Our target is ClpS, a bacterial adapter protein that delivers substrates to the ATP-dependent Clp protease. The site we care about combines its N-terminal stretch with a helical face, where hydrophobic side chains lie among lysines and arginines.

Here is the target: MSIKDLTIEKTKTRLKEPKKYKVVMYNDDFTPMDFVVYILVNIFRKKHDDATNIMMKVHKEGSAVVGTYSYDIAVTKVEKANFLAKEEGFPFKIKVQEA

And here is our starting design, an 86-residue minibinder that meets it with two helices: NEEEEYLQHEIDAIKWKIEMARRMIRQTRAYMRWLRRNPSAGNRAAFRQAARDLAELKQILRDNLRVLKEVRRELREAQRRAAAAQ

Here is the predicted structure of the unmutated complex.
């Protein structure tokens, strides 16, 4: 994460950013379920039942959309998730794509 | 509602940027102390660059803190409007 990744838009235009980006989580066999649920609930504000359903879809289909957000929100949430996964040593895979 | 949801996610993102800025400031200060204890022409140049990075990080932190205050106020206003509409 570079210094530039932490900049913030200071003008009124920050409220007008469209939700054009989806966050996609990918299956892996090594990241613990408790960590995945934690990420979905605490970073992406999913209810626990929804987090469980997303996790099941990822397992069965290889990936699932976690949510759709503006660019800066999507990237920042993914950066936080990747940071926390790296701290634990998990191969957790989550990415931003245009919706 | 959609406005409240957007603002809440925005607050989350700003809070993480603040945390990361603080971590990077701590790391940069520690690095600058090491460079000062280990003087060389190369380390003096590295110290000057780190000082510029530190100044930039501090400005970023101030900006994020100010915007966080603004977005929190906007969320409270959105919540009041939603309550009044019920």
């Amino acid at each position: 994460m570079s210094i530039k990744d932490l900049t913030i838009e200071k003008t009124k235009t920050r409220l007008k950013e469209p939700k054009k980006y989806k966050v996609v989580m990918y299956n892996d066999d090594f990241t613990p379920m408790d960590f995945v649920v934690y990420i979905l609930v605490n970073i992406f504000r999913k209810k626990h039942d929804d987090a469980t359903n997303i996790m099941m879809k990822v397992h069965k289909e290889g990936s699932a959309v976690v949510g759709t957000y503006s660019y800066d929100i999507a990237v920042t949430k993914v950066e936080k998730a990747n940071f926390l996964a790296k701290e634990e040593g998990f191969p957790f895979k989550i990415k931003v794509q245009e919706a | 509602n959609e406005e409240e949801e957007y603002l809440q996610h925005e607050i989350d993102a700003i809070k993480w940027k603040i945390e990361m800025a603080r971590r990077m400031i701590r790391q940069t200060r520690a690095y600058m102390r090491w460079l000062r204890r280990n003087p060389s022409a190369g380390n003096r140049a590295a110290f000057r660059q780190a000082a510029r990075d530190l100044a930039e990080l501090k400005q970023i932190l101030r900006d994020n803190l100010r915007v966080l205050k603004e977005v929190r106020r906007e969320l409270r206003e959105a919540q009041r409007r939603a309550a009044a509409a019920q």

Every structure and binding effect you'll meet is computed, not measured. Each mutant is built on the best design so far, the incumbent, and compared with it.

## Mutant 1: D12W

The complex with D12W is predicted to be far less tight than the incumbent's. On the binder's first helix, D12 forms salt bridges with the target's R45 and K77. Tryptophan offers those positive charges bulk and no counter-charge, which may be why the mutant has no reliable placement.

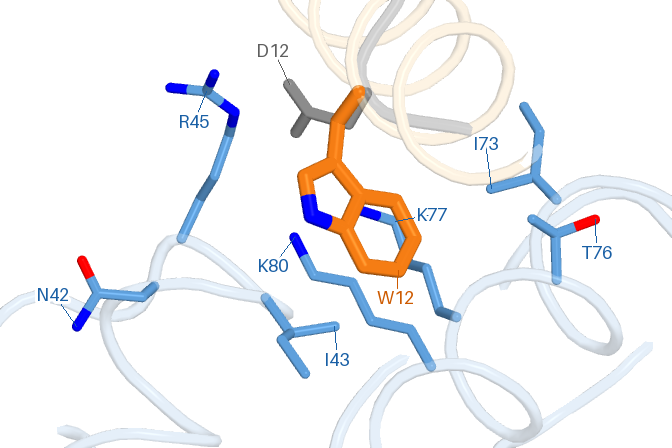
D12W laid onto the incumbent's pose near the target's R45 and K77, with the old side chain gray, the new one orange and target residues blue. Dashes in these pictures mark polar contacts in a single prediction; the text counts only contacts that most of the models share.

## Mutant 2: M24Q

With M24Q applied, predicted binding is greatly reduced. Further along the first helix, M24 rests against the target's I3. The mutant's position is uncertain, but glutamine's polar amide is presumably a poor partner for isoleucine, despite being similar to methionine in length.

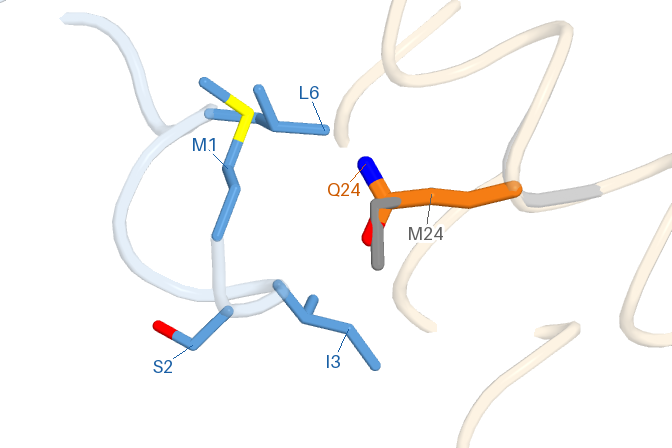
M24Q laid onto the incumbent's pose, beside the target's I3 and L6.

## Mutant 3: A13N

What A13N does to computed binding is weaken it severely. The binder's A13 sits against the target's T76, and with asparagine there, no dependable arrangement emerges. The spot may be too snug for a larger polar group, and asparagine is also less comfortable in a helix.

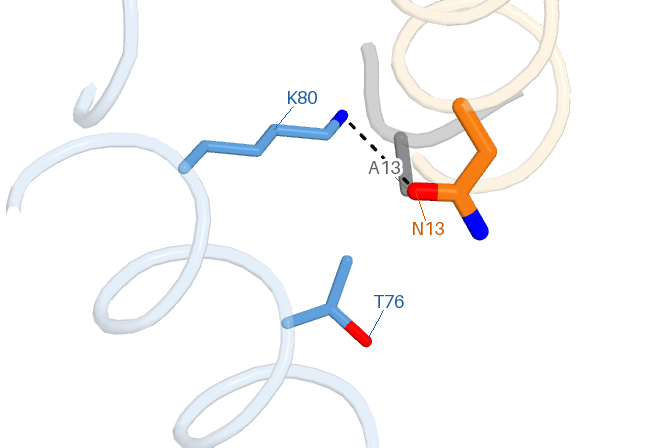
A13N with the target's T76 and K80.

## Mutant 4: Y6H+R23V+L57K

The modelled grip of Y6H+R23V+L57K loosens drastically. In the incumbent, Y6 touches the target's I73, R23 lies on its F83 and pairs with its E87, and L57, on the second helix, meets its I3. With all three replaced and the docking unresolved, we can't apportion the blame.

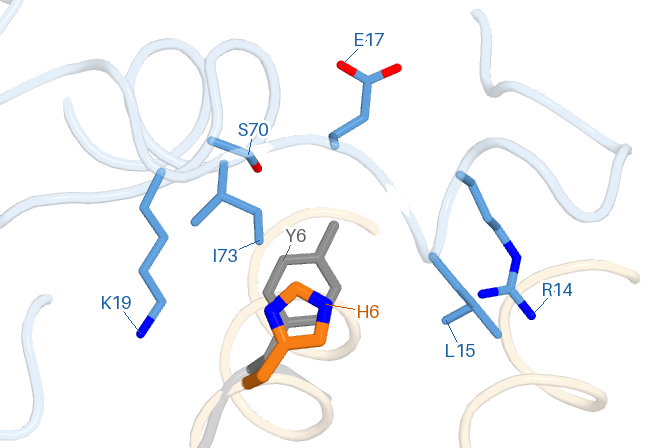
Y6H laid onto the incumbent's pose, near the target's K19 and I73.

## Mutant 5: D53Q+L57K+E74A

We expect the complex with D53Q+L57K+E74A to be much weaker than the incumbent's. The binder's D53 and L57 both contact the target's I3, while its E74 bridges to the target's R14. Again the placement is unreliable. Lysine beside a hydrophobic residue is a suspect, but so is alanine's inability to make that salt bridge.

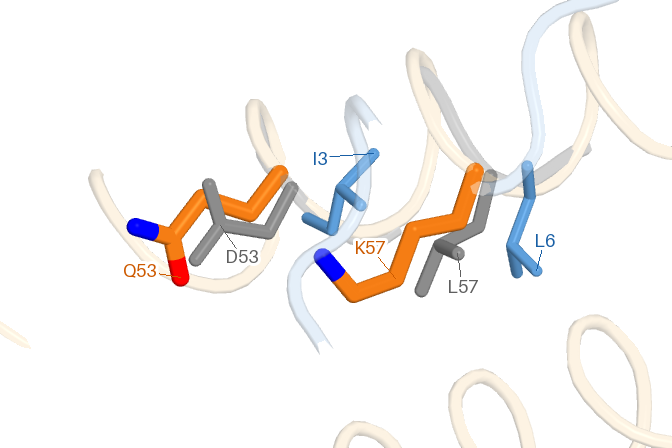
D53Q+L57K laid onto the incumbent's pose, around the target's I3 and L6.

## Mutant 6: R23V

With R23V alone, predicted binding falls steeply, and the binder finds no convincing seat. So this change is damaging without its earlier companions. Arginine can lay its long chain on the target's F83 and reach the target's E87 with its charge. Short, branched valine probably does neither well, and suits helices less.

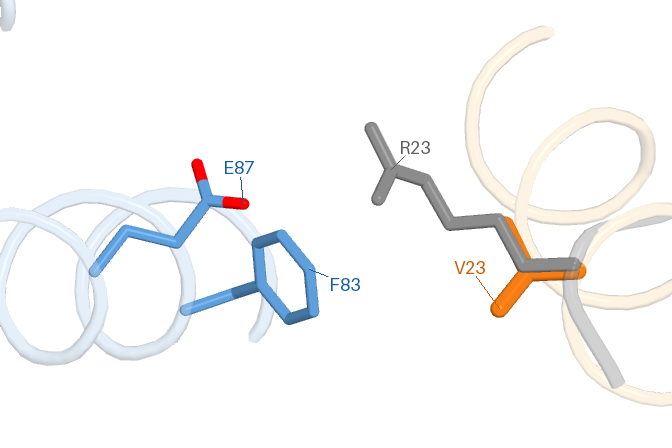
R23V laid onto the incumbent's pose, facing the target's F83 and E87.

## Mutant 7: E10R+K17Y+E74Y

The computed effect of E10R+K17Y+E74Y is a major weakening. The binder's E10 and E74 both pair with the target's R14. Its K17 pairs with the target's D72, touches L6 and T76, and hydrogen-bonds to the backbone of T7. We get no trustworthy new contacts, but removing or reversing all these complementary charges is a plausible cause.

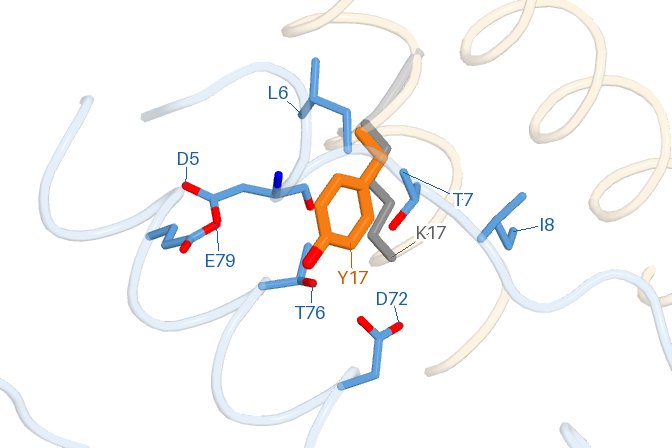
K17Y laid onto the incumbent's pose, among the target's L6, T7, D72 and T76.

## Mutant 8: H9D

The predicted grip of H9D tightens dramatically. The binder's H9 touches the target's R45, Y69, I73 and K77, hydrogen-bonding to the last. Aspartate keeps only I73 and K77, but makes a salt bridge to K77, as the binder's D12 gives up its own. The binder's E2 also gains a bridge to the target's K19. A negative charge seems to suit this basic patch better than a broader touch. This is our new incumbent.

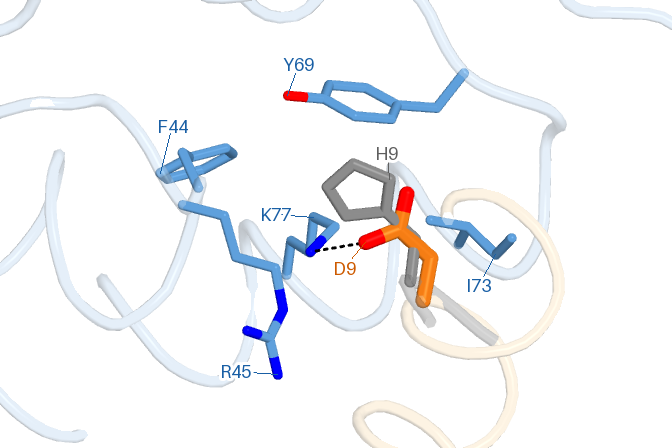
H9D with the target's R45, Y69, I73 and K77.

## Mutant 9: I14L+E19F+D63Q

The complex with I14L+E19F+D63Q is predicted to be tighter than the incumbent's. Leucine keeps position 14's contact with the target's I8. F19 reaches the target's F83, where glutamate had no steady partner, and Q63 drops aspartate's faint contact with I8.

Meanwhile the binder's E2 bridge, K17 backbone hydrogen bond and M20 contact with the target's L6 all lapse. The aromatic pairing may compensate, though we can't isolate it. All three changes carry forward.

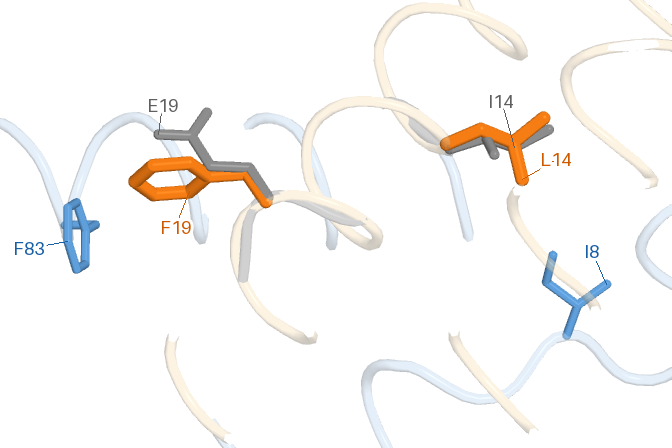
I14L+E19F with the target's I8 and F83.

## Mutant 10: E2Q+K17R+E70F

With E2Q+K17R+E70F applied, modelled binding is sharply reduced. The binder's E2 and E70 only graze the target, and their replacements find no steady partner. R17 hydrogen-bonds to the target's T76, giving up lysine's hold on L6 and D72, and the binder's E10 loses the target's R14. Keeping a positive charge evidently doesn't guarantee keeping its salt bridge.

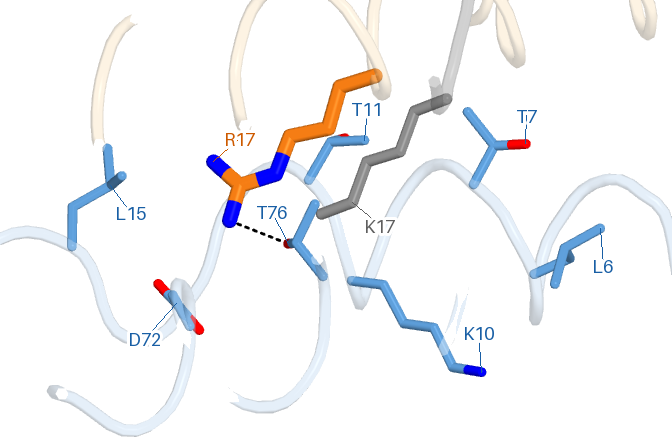
K17R among the target's L6, D72 and T76.

## Mutant 11: Y6E+N64L+K69R

What Y6E+N64L+K69R does to predicted binding is leave it about as it is. The binder's position 6 trades contact with the target's K16 and I73 for a salt bridge to K19. L64 still touches the target's I8, as Q63 now does, but can't make asparagine's hydrogen bond to the target's L6 backbone. Position 69 stays out of contact. Gains and losses may cancel, and the incumbent stays.

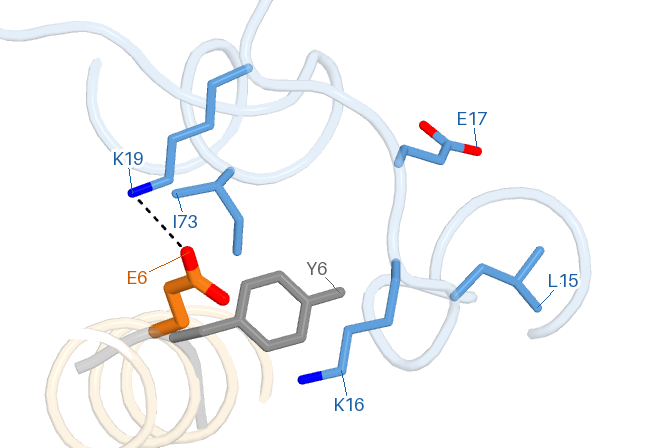
Y6E near the target's K16, K19 and I73.

## Mutant 12: Y6E+K15E+V67F

The computed grip of Y6E+K15E+V67F tightens. This time the binder's E6 bridges to both K16 and K19 on the target, and its E2 regains K19. F67 keeps valine's contact with the target's I8 and extends to R14, while position 15 has no steady partner before or after. Charge matching and the ring's reach could both contribute. The set becomes the incumbent.

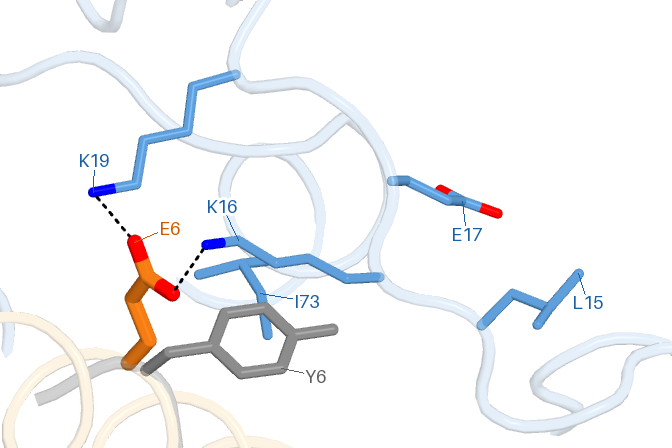
Y6E with the target's K16, K19 and I73.

## Mutant 13: F67W

We expect the complex with F67W to be about as tight as the incumbent's. The larger ring stays on the target's I8 but swaps R14 for K10, and the binder's I60 loses the target's I3. Either aromatic seems acceptable here, and we keep phenylalanine.

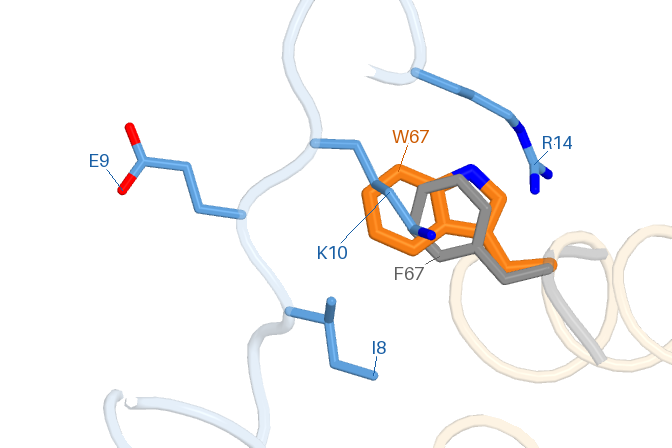
F67W beside the target's I8, K10 and R14.

## Mutant 14: D9E+D12W+W16A

With D9E+D12W+W16A applied, predicted binding drops heavily and the placement becomes uncertain. D9E lengthens the acid serving the target's K77, D12W removes the partner of its R45, and W16A strips away a ring spanning its T76, K80 and F83. Since D12W was costly alone, we can't judge the other two separately.

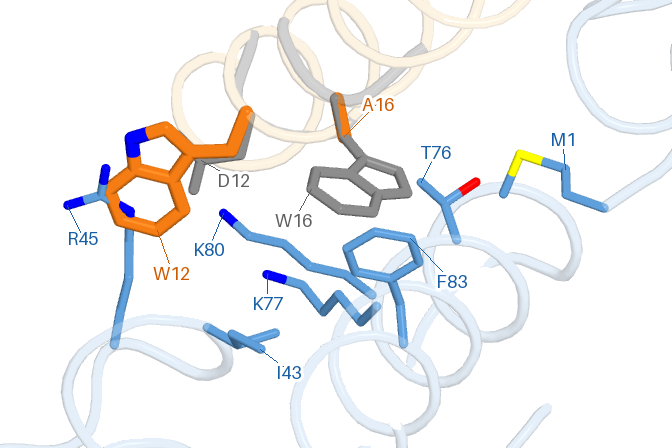
W16A+D12W laid onto the incumbent's pose, near the target's R45, T76, K80 and F83.

## Mutant 15: E10K+N64D+E74R

What E10K+N64D+E74R does to modelled binding is weaken it. Positions 10 and 74 turn positive and lose their bridges to the target's R14, while D64 can't donate asparagine's hydrogen bond to the target's L6 backbone. The binder's F67 also leaves R14, and its E2 and E6 lose bridges. New contacts from the binder's K17 to the target's D5 backbone and T7 apparently fall short of repaying this.

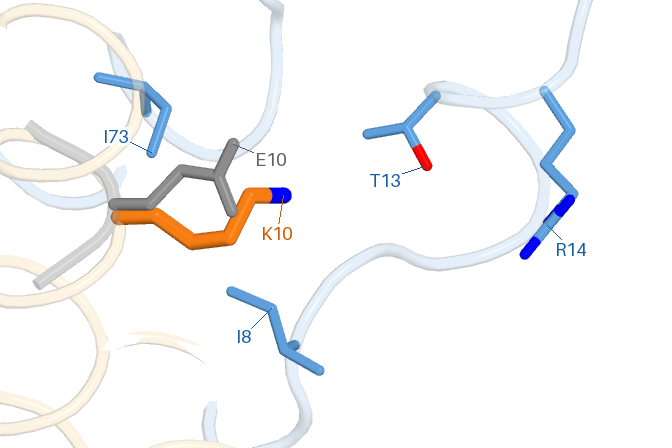
E10K near the target's I8, R14 and I73.

## Mutant 16: K17Y

The predicted grip of K17Y loosens greatly. Tyrosine keeps the target's L6 and adds T11 and T76, but forfeits the salt bridge to D72. Elsewhere, the binder's E6 loses its bridge to the target's K16, and F67 slips off the target's R14. The arginine-containing mutant also lost D72, which suggests that this pairing matters more than extra surface.

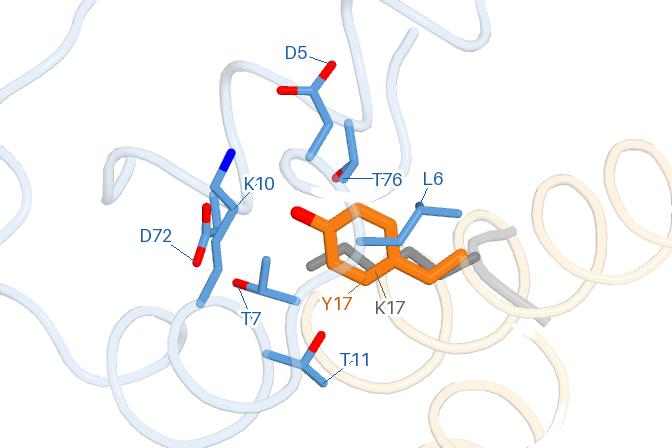
K17Y among the target's L6, T11, D72 and T76.

## What this target wants

Our best design is mutant 12, carrying Y6E+H9D+I14L+K15E+E19F+D63Q+V67F. Its modelled interface is confident, and it is predicted to bind far better than the start.

Here is its sequence: NEEEEELQDEIDALEWKIFMARRMIRQTRAYMRWLRRNPSAGNRAAFRQAARDLAELKQILRQNLRFLKEVRRELREAQRRAAAAQ

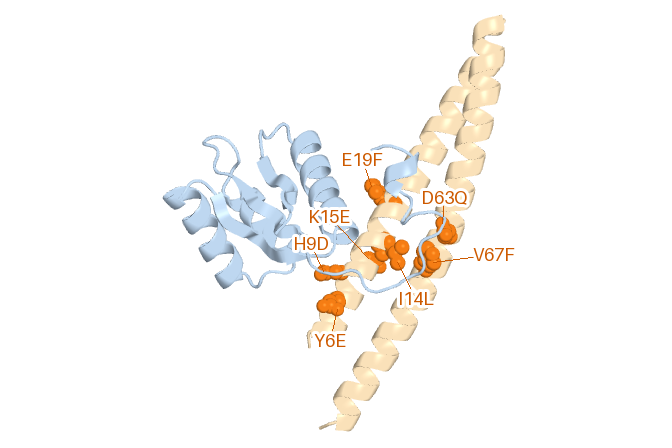
The whole final complex, with the target pale blue, the binder pale orange and side chains that differ from the start as orange spheres.

The predictions favor acids facing the target's basic residues: binder positions 2 and 6 for K19 and K16, 9 for K77, 12 for R45, and 10 and 74 for R14. Single changes support 9 and 12; the others rest on contacts and combined changes. At binder position 17, they favor lysine, paired with the target's D72.

They also favor close nonpolar contact. Keep the binder's small A13 against the target's T76, and W16, M20 and the long R23 around its F83. Keep the binder's M24, L57 and I60 around the target's I3, an aromatic at 67 against its I8, and N64 for the hydrogen bond to its L6 backbone.

What the predictions discourage is asparagine at binder position 13, glutamine at 24, valine at 23, positive charges facing the target's R14, and trading the salt bridges at 12 or 17 for aromatic bulk.